# Notebook: an antibody Fv against a PadR-family transcriptional regulator

The chemical problem at this site was one of mixed neighbours. Acidic and basic side chains lay close together on the target's helices, while an adjoining strand and loop offered aromatic, polar and small apolar surface. A binder had to satisfy charges of both signs without burying a like charge, and still find enough greasy contact to hold on.

The target was a DNA-binding transcriptional regulator of the PadR family from Alicyclobacillaceae, and the binder was an antibody Fv. Every structure and every effect on binding described here was computed, not measured at the bench. Whether any of these designs really binds is unknown.

Target sequence: MAKDTSLPGKQNRHLPAFILLFLSKEDTHGGALWNRMNEMMPANWGIDSGAVYRVLRDLEERQCVTSYWNTEDTGPAKRIYHITPIGLDELKMWYEDICLRKKNLDFFIHEYESLNRIHEFNGETKE

Starting antibody, heavy and light variable domains: VH: QVQLQQSDAELVKPGASVKISCKASGYNIIYSPLHWAKQKPEQGLEWIGYINPKDGKTKYNEKFKGKATLTADKSSSTAYMQLNSLTSEDSAVYFCKREGTSHWGQGTTLTVSS VL: DIQMTQSPASLSVSVGETVTITCRASENLDNEVAWYQQKQGKSPQLLVYAASVLDDGVPSRFSGSGSGTQYSLKINSLQSEDFGSYYCQHEKELPLTFGGGTRLEIK

The predicted pose of the binder on its target:
Amino acid sequence: MAKDTSLPGKQNRHLPAFILLFLSKEDTHGGALWNRMNEMMPANWGIDSGAVYRVLRDLEERQCVTSYWNTEDTGPAKRIYHITPIGLDELKMWYEDICLRKKNLDFFIHEYESLNRIHEFNGETKE
Amino acid sequence: QVQLQQSDAELVKPGASVKISCKASGYNIIYSPLHWAKQKPEQGLEWIGYINPKDGKTKYNEKFKGKATLTADKSSSTAYMQLNSLTSEDSAVYFCKREGTSHWGQGTTLTVSS
Amino acid sequence: DIQMTQSPASLSVSVGETVTITCRASENLDNEVAWYQQKQGKSPQLLVYAASVLDDGVPSRFSGSGSGTQYSLKINSLQSEDFGSYYCQHEKELPLTFGGGTRLEIK
Repeated sequence: MAKDTSLPGKQNRHLPAFILLFLSKEDTHGGALWNRMNEMMPANWGIDSGAVYRVLRDLEERQCVTSYWNTEDTGPAKRIYHITPIGLDELKMWYEDICLRKKNLDFFIHEYESLNRIHEFNGETKE
Repeated sequence: QVQLQQSDAELVKPGASVKISCKASGYNIIYSPLHWAKQKPEQGLEWIGYINPKDGKTKYNEKFKGKATLTADKSSSTAYMQLNSLTSEDSAVYFCKREGTSHWGQGTTLTVSS
Repeated sequence: DIQMTQSPASLSVSVGETVTITCRASENLDNEVAWYQQKQGKSPQLLVYAASVLDDGVPSRFSGSGSGTQYSLKINSLQSEDFGSYYCQHEKELPLTFGGGTRLEIK
């Protein structure tokens, strides 16, 4: 069910976490971040470029990232993002949050899989 | 709570130099480059250049090379633009602006008159 | 250098009308376009960034759209406080350039 984005709730809650993660590995521009996000996401979970720039703007205002213009002599100068020490602290907080959410999701999956065994045991629902 | 406070209006003679300041508060200036723009009365905006206060690197619009010099002082959280060899064409309002956000200075009016 | 051509240069309209301002770029901007509003005697105020993202606090009657070399700012149901000047700016590469501006006046 990789495409069901109509479920209630916030889409792309962890977009800031992934942006900070990618920037912790390499300074890069917004277009590259957008492409990287789309490459790593499940099919049909495409990310709007506006969402990436909205997150980058929020992170910059909170000083979790900075930007600078690549002014070296090769090609036109592009805007490059860089994670700050404040951003690295937030990335750690995202990591801890994601770990807790993973535990909750594992519990949900385990309980859902148990439903089939309960229905089979009671003989009321055909598989 | 982020503020960019620019220096007061200046009235100067042709041929002089002026240094306009932009003091940042509410954030650490090494994390955001600053841009400068010029607006002549009843005219549009022109980008002058930018400075990265972290390392002092700058880039200028070709139109302003030799006219404008951008510097920053990390310890006072203040960026500066010096304008040289002033003529009446330099009379304008000058703005500083924080990269990546919506924060602009209030503008500094420069009048070059004999 | 990327050139920005903004139109119209001025527009006389009434409160309640819908207005569209356009910018054309000399090359693809990959949606790295901002729109600013400027009241007389004031600093520019950001309305839209990344072509379509409203800045915080901007009324929803404003919207940005476009891709490639053509971008638009739309104001639905114009309010009296919307009169002033509007500028597009690209942020694709240095040097940054602004459109020539649009002066929006009350009819």

Residues are numbered sequentially along each chain, not by an antibody scheme. The prefixes H: and L: mark the antibody's heavy and light chains; residues without a prefix belong to the target. The starting antibody was the first incumbent.

## 1. L:A50→L

L:A50 sat in CDR-L2, where its small methyl group rested against Y53 on a target helix. The substitution put a much larger aliphatic side chain in the same place.

The mutant was predicted to impair binding, and the incumbent stayed. L:L50 kept Y53 and also reached R54, so the local contact grew. On the far side of the interface, however, H:Y27, H:N28 and H:Y31 all lost Q63. That distant loss may be what cost the mutant, though the contacts do not show why leucine would cause it.

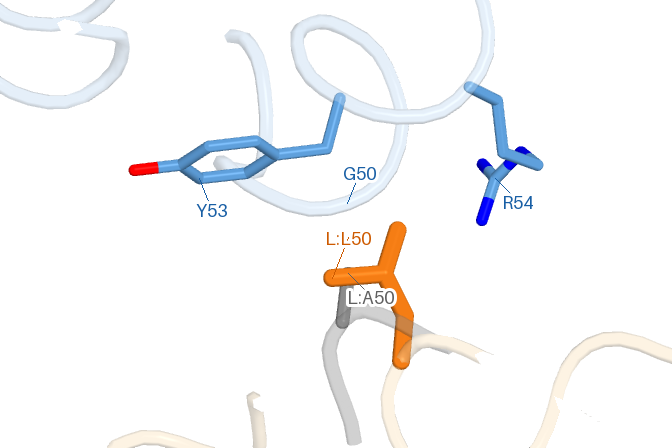
Close-up of L:A50→L with target residues G50, Y53 and R54; the old side chain is gray, the new one orange and the target blue. Only one of the repeated predictions is pictured each time, with dashes for its possible hydrogen bonds; the text counts only contacts that most of the models share.

## 2. H:Y50→D / L:Y49→S

Two tyrosines were replaced together. H:Y50, in CDR-H2, lay against W69 and its side chain hydrogen-bonded to that residue's backbone. L:Y49, a framework residue beside CDR-L2, covered Y53, R54 and R57.

Predicted binding was weaker than the incumbent's, so neither substitution was kept. H:D50 made only slight contact with W69, and L:S49 only grazed R57. Nearby, H:E99 gained a hydrogen bond to S67 but lost its packing on R79 and came close to the like-charged E60. The likely reason is the loss of two large aromatic surfaces at once; the pair cannot show which mattered more.

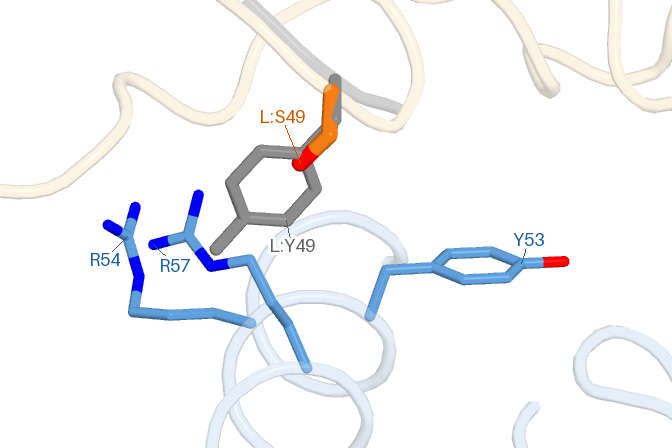
Close-up of L:Y49→S with target residues Y53, R54 and R57.

## 3. H:E99→Q / L:K92→Y

H:E99, in CDR-H3, hydrogen-bonded to W69, lay against it, and formed a salt bridge with R79. L:K92, in CDR-L3, had only marginal contact with W69, A77 and K78. The first substitution removed a negative charge; the second exchanged a positive charge for an aromatic ring.

This mutant was predicted to improve binding and became the incumbent, with both substitutions carried forward. H:Q99 gave up the salt bridge but hydrogen-bonded to E60, to S67 and to the backbone of S67, while still covering W69. L:Y92 settled against K78. Some older contacts were lost, including the hydrogen bond from H:Y50 to W69's backbone. A neutral amide probably suits a spot with the acidic E60 close by better than a carboxylate does, but the share owed to L:Y92 is unknown.

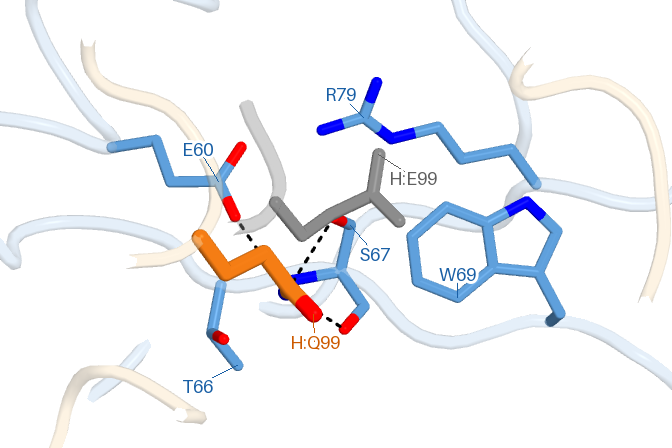
Close-up of H:E99→Q with target residues E60, T66, S67, W69 and R79.

## 4. L:V53→I / L:E93→K

L:V53, in CDR-L2, nestled against G50 and R54. L:E93, in CDR-L3, had little more than a passing contact with W69. One substitution added a single carbon to an apolar side chain; the other reversed a charge.

Predicted affinity rose, and the double mutant replaced the incumbent. L:I53 lay against G50 and Y53, and L:K93 found A77, while L:Y92 lost its contact with K78. Isoleucine's slightly larger apolar surface may have helped on the helix. The two effects were not separated, and the contacts do not explain why lysine should be welcome in a loop that already carries K78.

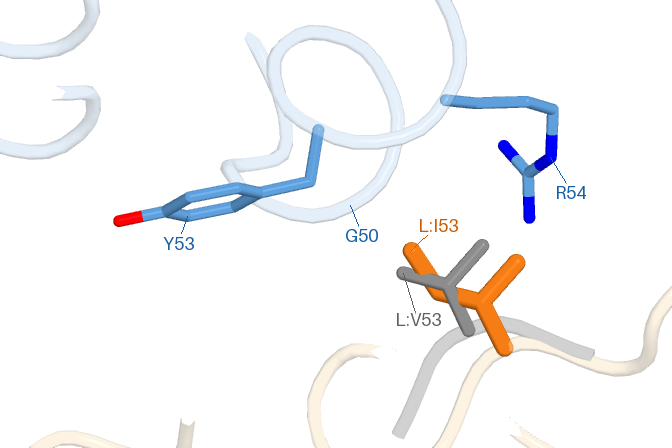
Close-up of L:V53→I with target residues G50, Y53 and R54.

## 5. L:L94→I

L:L94, in CDR-L3, pressed its apolar side chain against W69. The substitution kept the same atoms but moved the branch point.

Predicted binding was about the same as the incumbent's, which therefore stayed. L:I94 held W69 and added T71. Since leucine and isoleucine are alike in size and greasiness, it is reasonable that W69 accepted either.

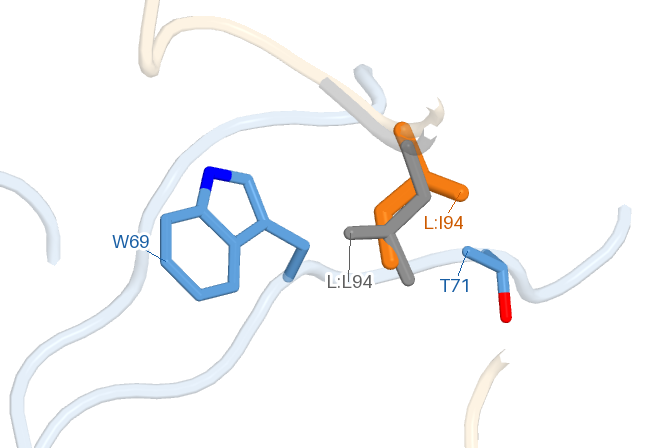
Close-up of L:L94→I with target residues W69 and T71.

## 6. H:Q99→N / H:G100→P

Both substitutions fell in CDR-H3. H:Q99 hydrogen-bonded to E60, S67 and the backbone of S67, and lay over W69. H:G100 had slight contact with R57, E60, E61 and R79. The first change shortened an amide side chain; the second put a rigid ring where there had been no side chain.

Predicted affinity was essentially unchanged, and the incumbent was retained. H:N99 kept E60 and S67 and added a hydrogen bond to R79, but no longer covered W69. H:P100 packed against E60 and E61. Around them, H:R98 formed a salt bridge with E61 and H:H103 a hydrogen bond to it. These gains may have offset the lost contact with W69, though the pair leaves each separate effect open.

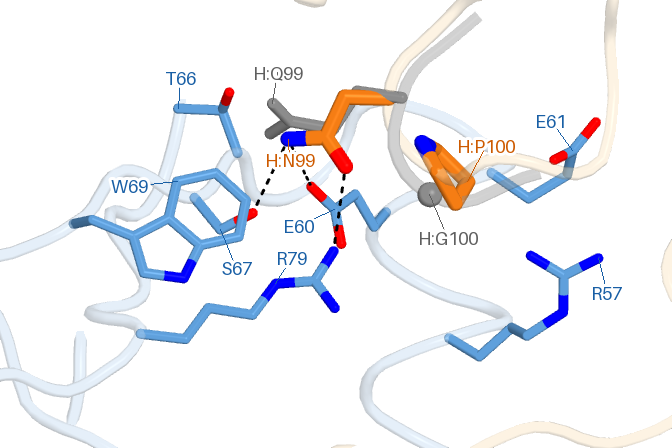
Close-up of H:Q99→N / H:G100→P with target residues R57, E60, E61, T66, S67, W69 and R79.

## 7. H:Y27→N

H:Y27, at the start of CDR-H1, laid its ring against Q63 in a target loop. Asparagine is smaller, polar and not aromatic.

The mutant was predicted to bind about as well as the incumbent, which was kept. H:N27 held no lasting contact with the target, and H:S32 lost its hydrogen bond to Q63. In exchange, the backbones of H:I30 and H:Y31 hydrogen-bonded to Q63, and that of H:Y31 also to T66. The neighbouring loop probably made up for the missing ring.

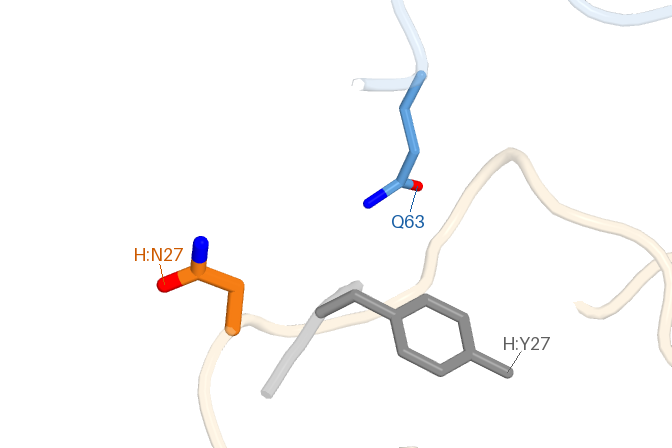
Close-up of H:Y27→N with target residue Q63.

## 8. L:Y49→E

In the incumbent, L:Y49 spread its ring over R54 and R57. The substitution exchanged that ring for a negative charge facing two arginines.

It was predicted to diminish binding, and the incumbent stayed. L:E49 did form a salt bridge with R57 and kept contact with it, but R54 was lost. The new charge pairing apparently did not repay the lost aromatic surface; R57 already had an acidic partner in L:D55.

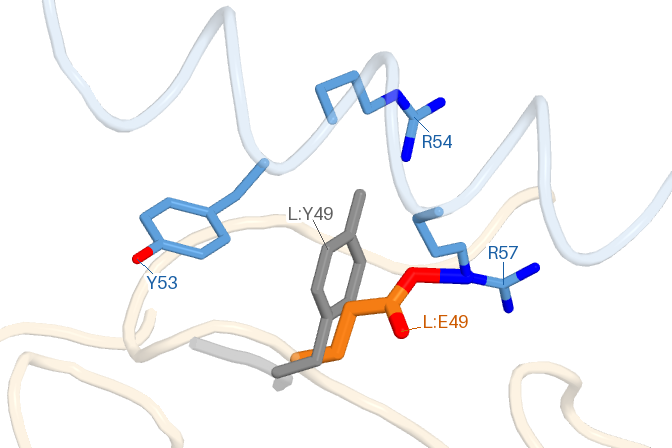
Close-up of L:Y49→E with target residues Y53, R54 and R57.

## 9. L:D55→Y

L:D55, in CDR-L2, formed a salt bridge with R57. Tyrosine removed the charge and brought a much larger side chain with a hydroxyl group.

No clear change in binding was predicted, so the incumbent remained. L:Y55 left R57 and instead packed against E61 and hydrogen-bonded to it. One polar contact seems to have stood in for another, with the ring's added surface perhaps helping.

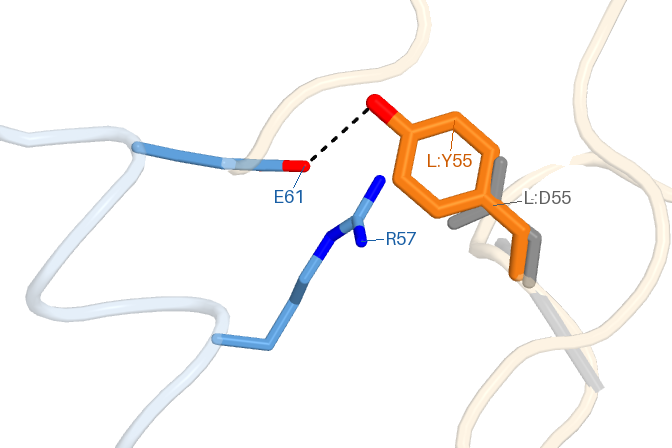
Close-up of L:D55→Y with target residues R57 and E61.

## 10. L:A50→H

L:A50 still rested against Y53, as it had in the starting design. Here the substitution introduced a polar aromatic ring.

The mutant was predicted to boost binding and became the new incumbent, carrying L:H50 forward. Its listed contact was again Y53 alone, so the contacts explain little of the gain. Ring against ring may suit this tyrosine better than leucine's aliphatic bulk did, although leucine was tried in an earlier background.

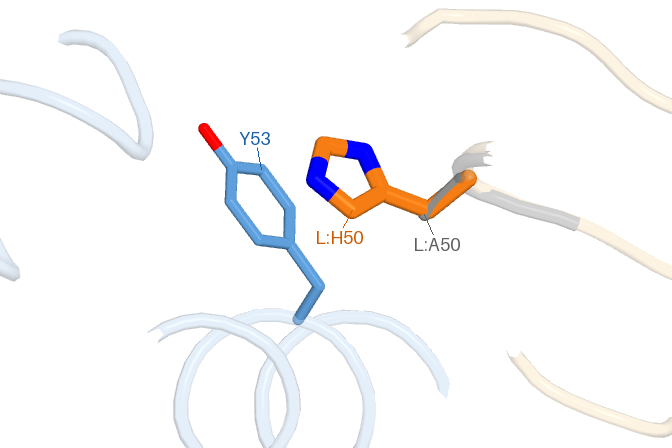
Close-up of L:A50→H with target residue Y53.

## 11. H:Q99→K / L:I53→Y

H:Q99 still hydrogen-bonded to E60, S67 and the backbone of S67 while covering W69. L:I53 lay against G50, Y53 and R54. One substitution introduced a positive charge in CDR-H3, and the other a phenol ring in CDR-L2.

Predicted binding was far weaker, and both substitutions were dropped. H:K99 kept W69 but lost all its hydrogen bonds and came close to the like-charged R79. L:Y53 held G50 and Y53, with a hydrogen bond to G50's backbone, but lost R54. Small gains by L:E32 on R79 and L:L94 on T71 did not rescue the mutant. Repulsion between lysine and R79 is a likely contributor, but the blame cannot be divided.

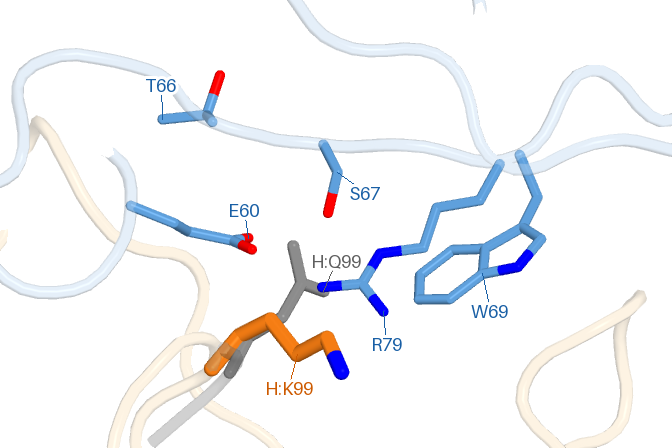
Close-up of H:Q99→K with target residues E60, T66, S67, W69 and R79.

## 12. H:Y31→T / L:Y92→F

H:Y31, in CDR-H1, had broad contact with Q63, T84, P85 and I86. L:Y92 touched several residues lightly, from W69 to R79. The substitutions cut the first side chain down to threonine and removed only a hydroxyl from the second.

The mutant was predicted to impair binding, leaving the incumbent in place. H:T31 packed against and hydrogen-bonded to Q63, but lost T84, P85 and I86. L:F92 kept most of its light contacts. The shrunken surface at position 31 is the more visible loss, though a part for L:F92 cannot be excluded.

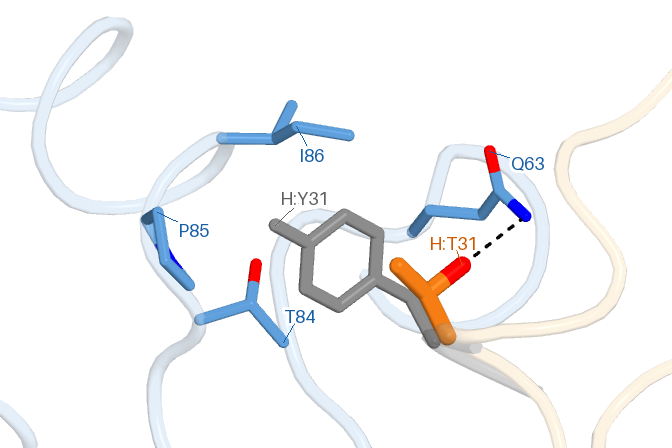
Close-up of H:Y31→T with target residues Q63, T84, P85 and I86.

## 13. L:K93→R

L:K93 rested along A77. Arginine kept the positive charge and the long reach.

Predicted affinity held level, and the incumbent was unchanged. L:R93 made the same contact with A77. Two long, positively charged side chains seem interchangeable here.

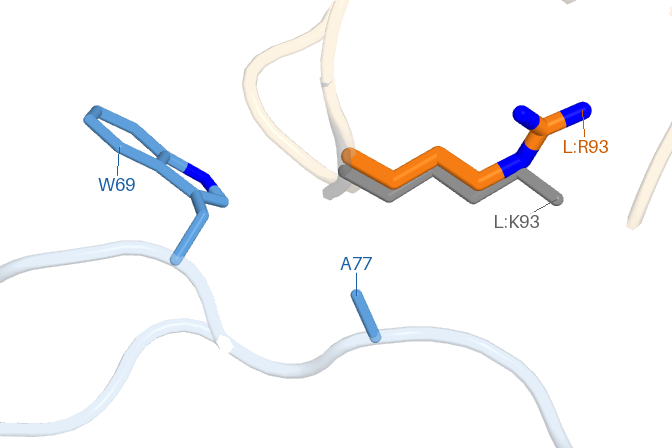
Close-up of L:K93→R with target residues W69 and A77.

## 14. H:Y50→W / L:L96→D

These two residues both lay against W69, H:Y50 from CDR-H2 and L:L96 from CDR-L3. One substitution enlarged an aromatic ring, and the other replaced an apolar side chain with a charged one.

Predicted binding was weaker, and the incumbent stayed. Both new residues had only faint contact with W69, and H:Q99 lost its hydrogen bond to E60. A salt bridge from L:E32 to R79 and a backbone hydrogen bond from L:Y92 to W69 did not compensate. Less apolar cover on W69 is the probable cause, with the two contributions unresolved.

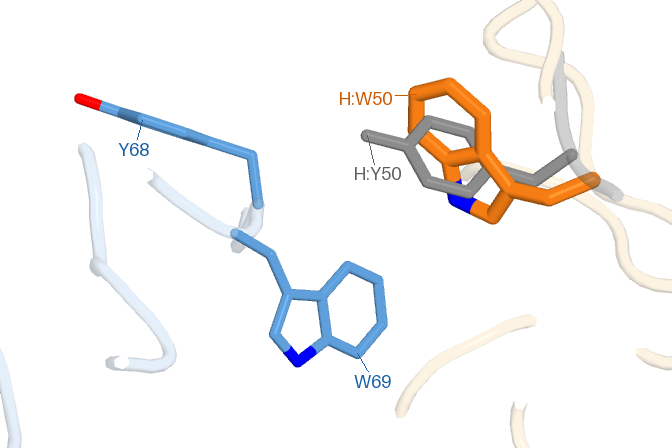
Close-up of H:Y50→W with target residues Y68 and W69.

## 15. H:Y31→S / H:T101→N

H:Y31 again covered Q63, T84, P85 and I86, while H:T101, in CDR-H3, packed against E61. Serine removed the ring entirely; asparagine was a modest polar enlargement.

Predicted affinity fell sharply, and the incumbent was not replaced. H:S31 touched only Q63, and H:S32 lost its hydrogen bond to the same residue. H:N101 still met E61. The missing tyrosine surface is the likeliest reason, but the substitutions were not tested apart.

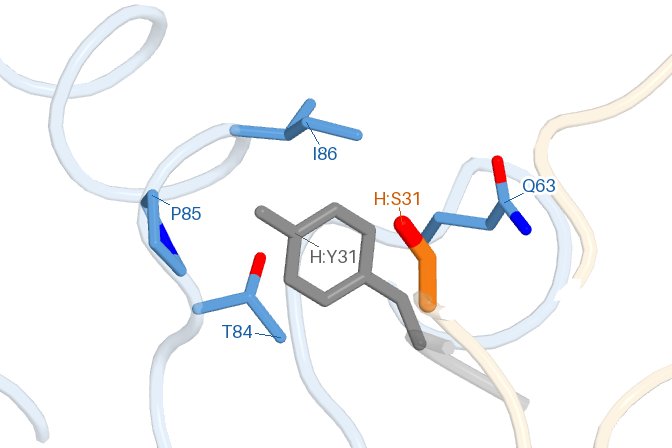
Close-up of H:Y31→S with target residues Q63, T84, P85 and I86.

## The final design

The best design was the mutant from trial 10, carrying H:E99→Q, L:K92→Y, L:V53→I, L:E93→K and L:A50→H. Its predicted binding was far stronger than the starting antibody's, and its interface was modelled with confidence.

Final antibody, heavy and light variable domains: VH: QVQLQQSDAELVKPGASVKISCKASGYNIIYSPLHWAKQKPEQGLEWIGYINPKDGKTKYNEKFKGKATLTADKSSSTAYMQLNSLTSEDSAVYFCKRQGTSHWGQGTTLTVSS VL: DIQMTQSPASLSVSVGETVTITCRASENLDNEVAWYQQKQGKSPQLLVYHASILDDGVPSRFSGSGSGTQYSLKINSLQSEDFGSYYCQHEYKLPLTFGGGTRLEIK

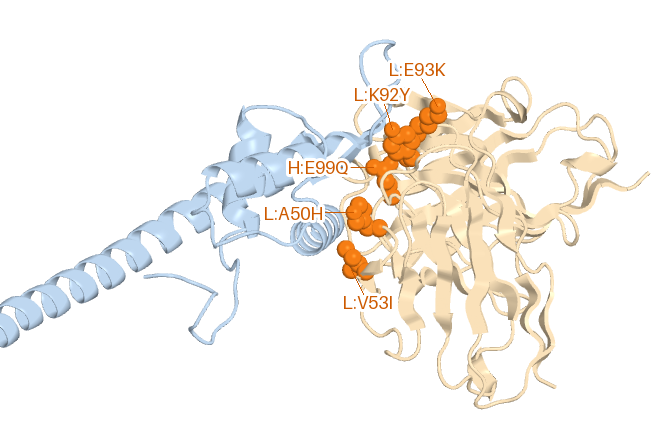
The whole final complex, with the target pale blue, the binder pale orange and the side chains that differ from the start shown as orange spheres.

## What this target wants from a binder

The predictions favor apolar and aromatic cover on W69, supplied by H:Y50, L:L94 and L:L96. Leucine or isoleucine served at L:94. Aspartate or tryptophan at H:50 and aspartate at L:96 appeared only in weaker mutants, always with a second substitution.

At H:31 they favor a tyrosine spanning Q63, T84, P85 and I86; threonine and serine both came with losses, again in pairs. At L:49 the case for tyrosine over R54 and R57 is firmer, because glutamate alone weakened predicted binding despite its salt bridge.

Between E60 and R79, H:99 is best served by a neutral amide that can hydrogen-bond. Glutamine did well and asparagine held level, while lysine accompanied a severe loss. Opposite Y53, L:50 favored histidine over alanine, and leucine did worse than alanine. Isoleucine at L:53 and a long positive side chain at L:93 belong to the best design, though their separate merits are unproven.

Other positions look forgiving: H:27 accepted asparagine, and L:55 accepted tyrosine in place of aspartate. The main things to avoid are stripping the large side chains from H:31 and L:49, uncovering W69, and trusting a new salt bridge to pay for lost surface.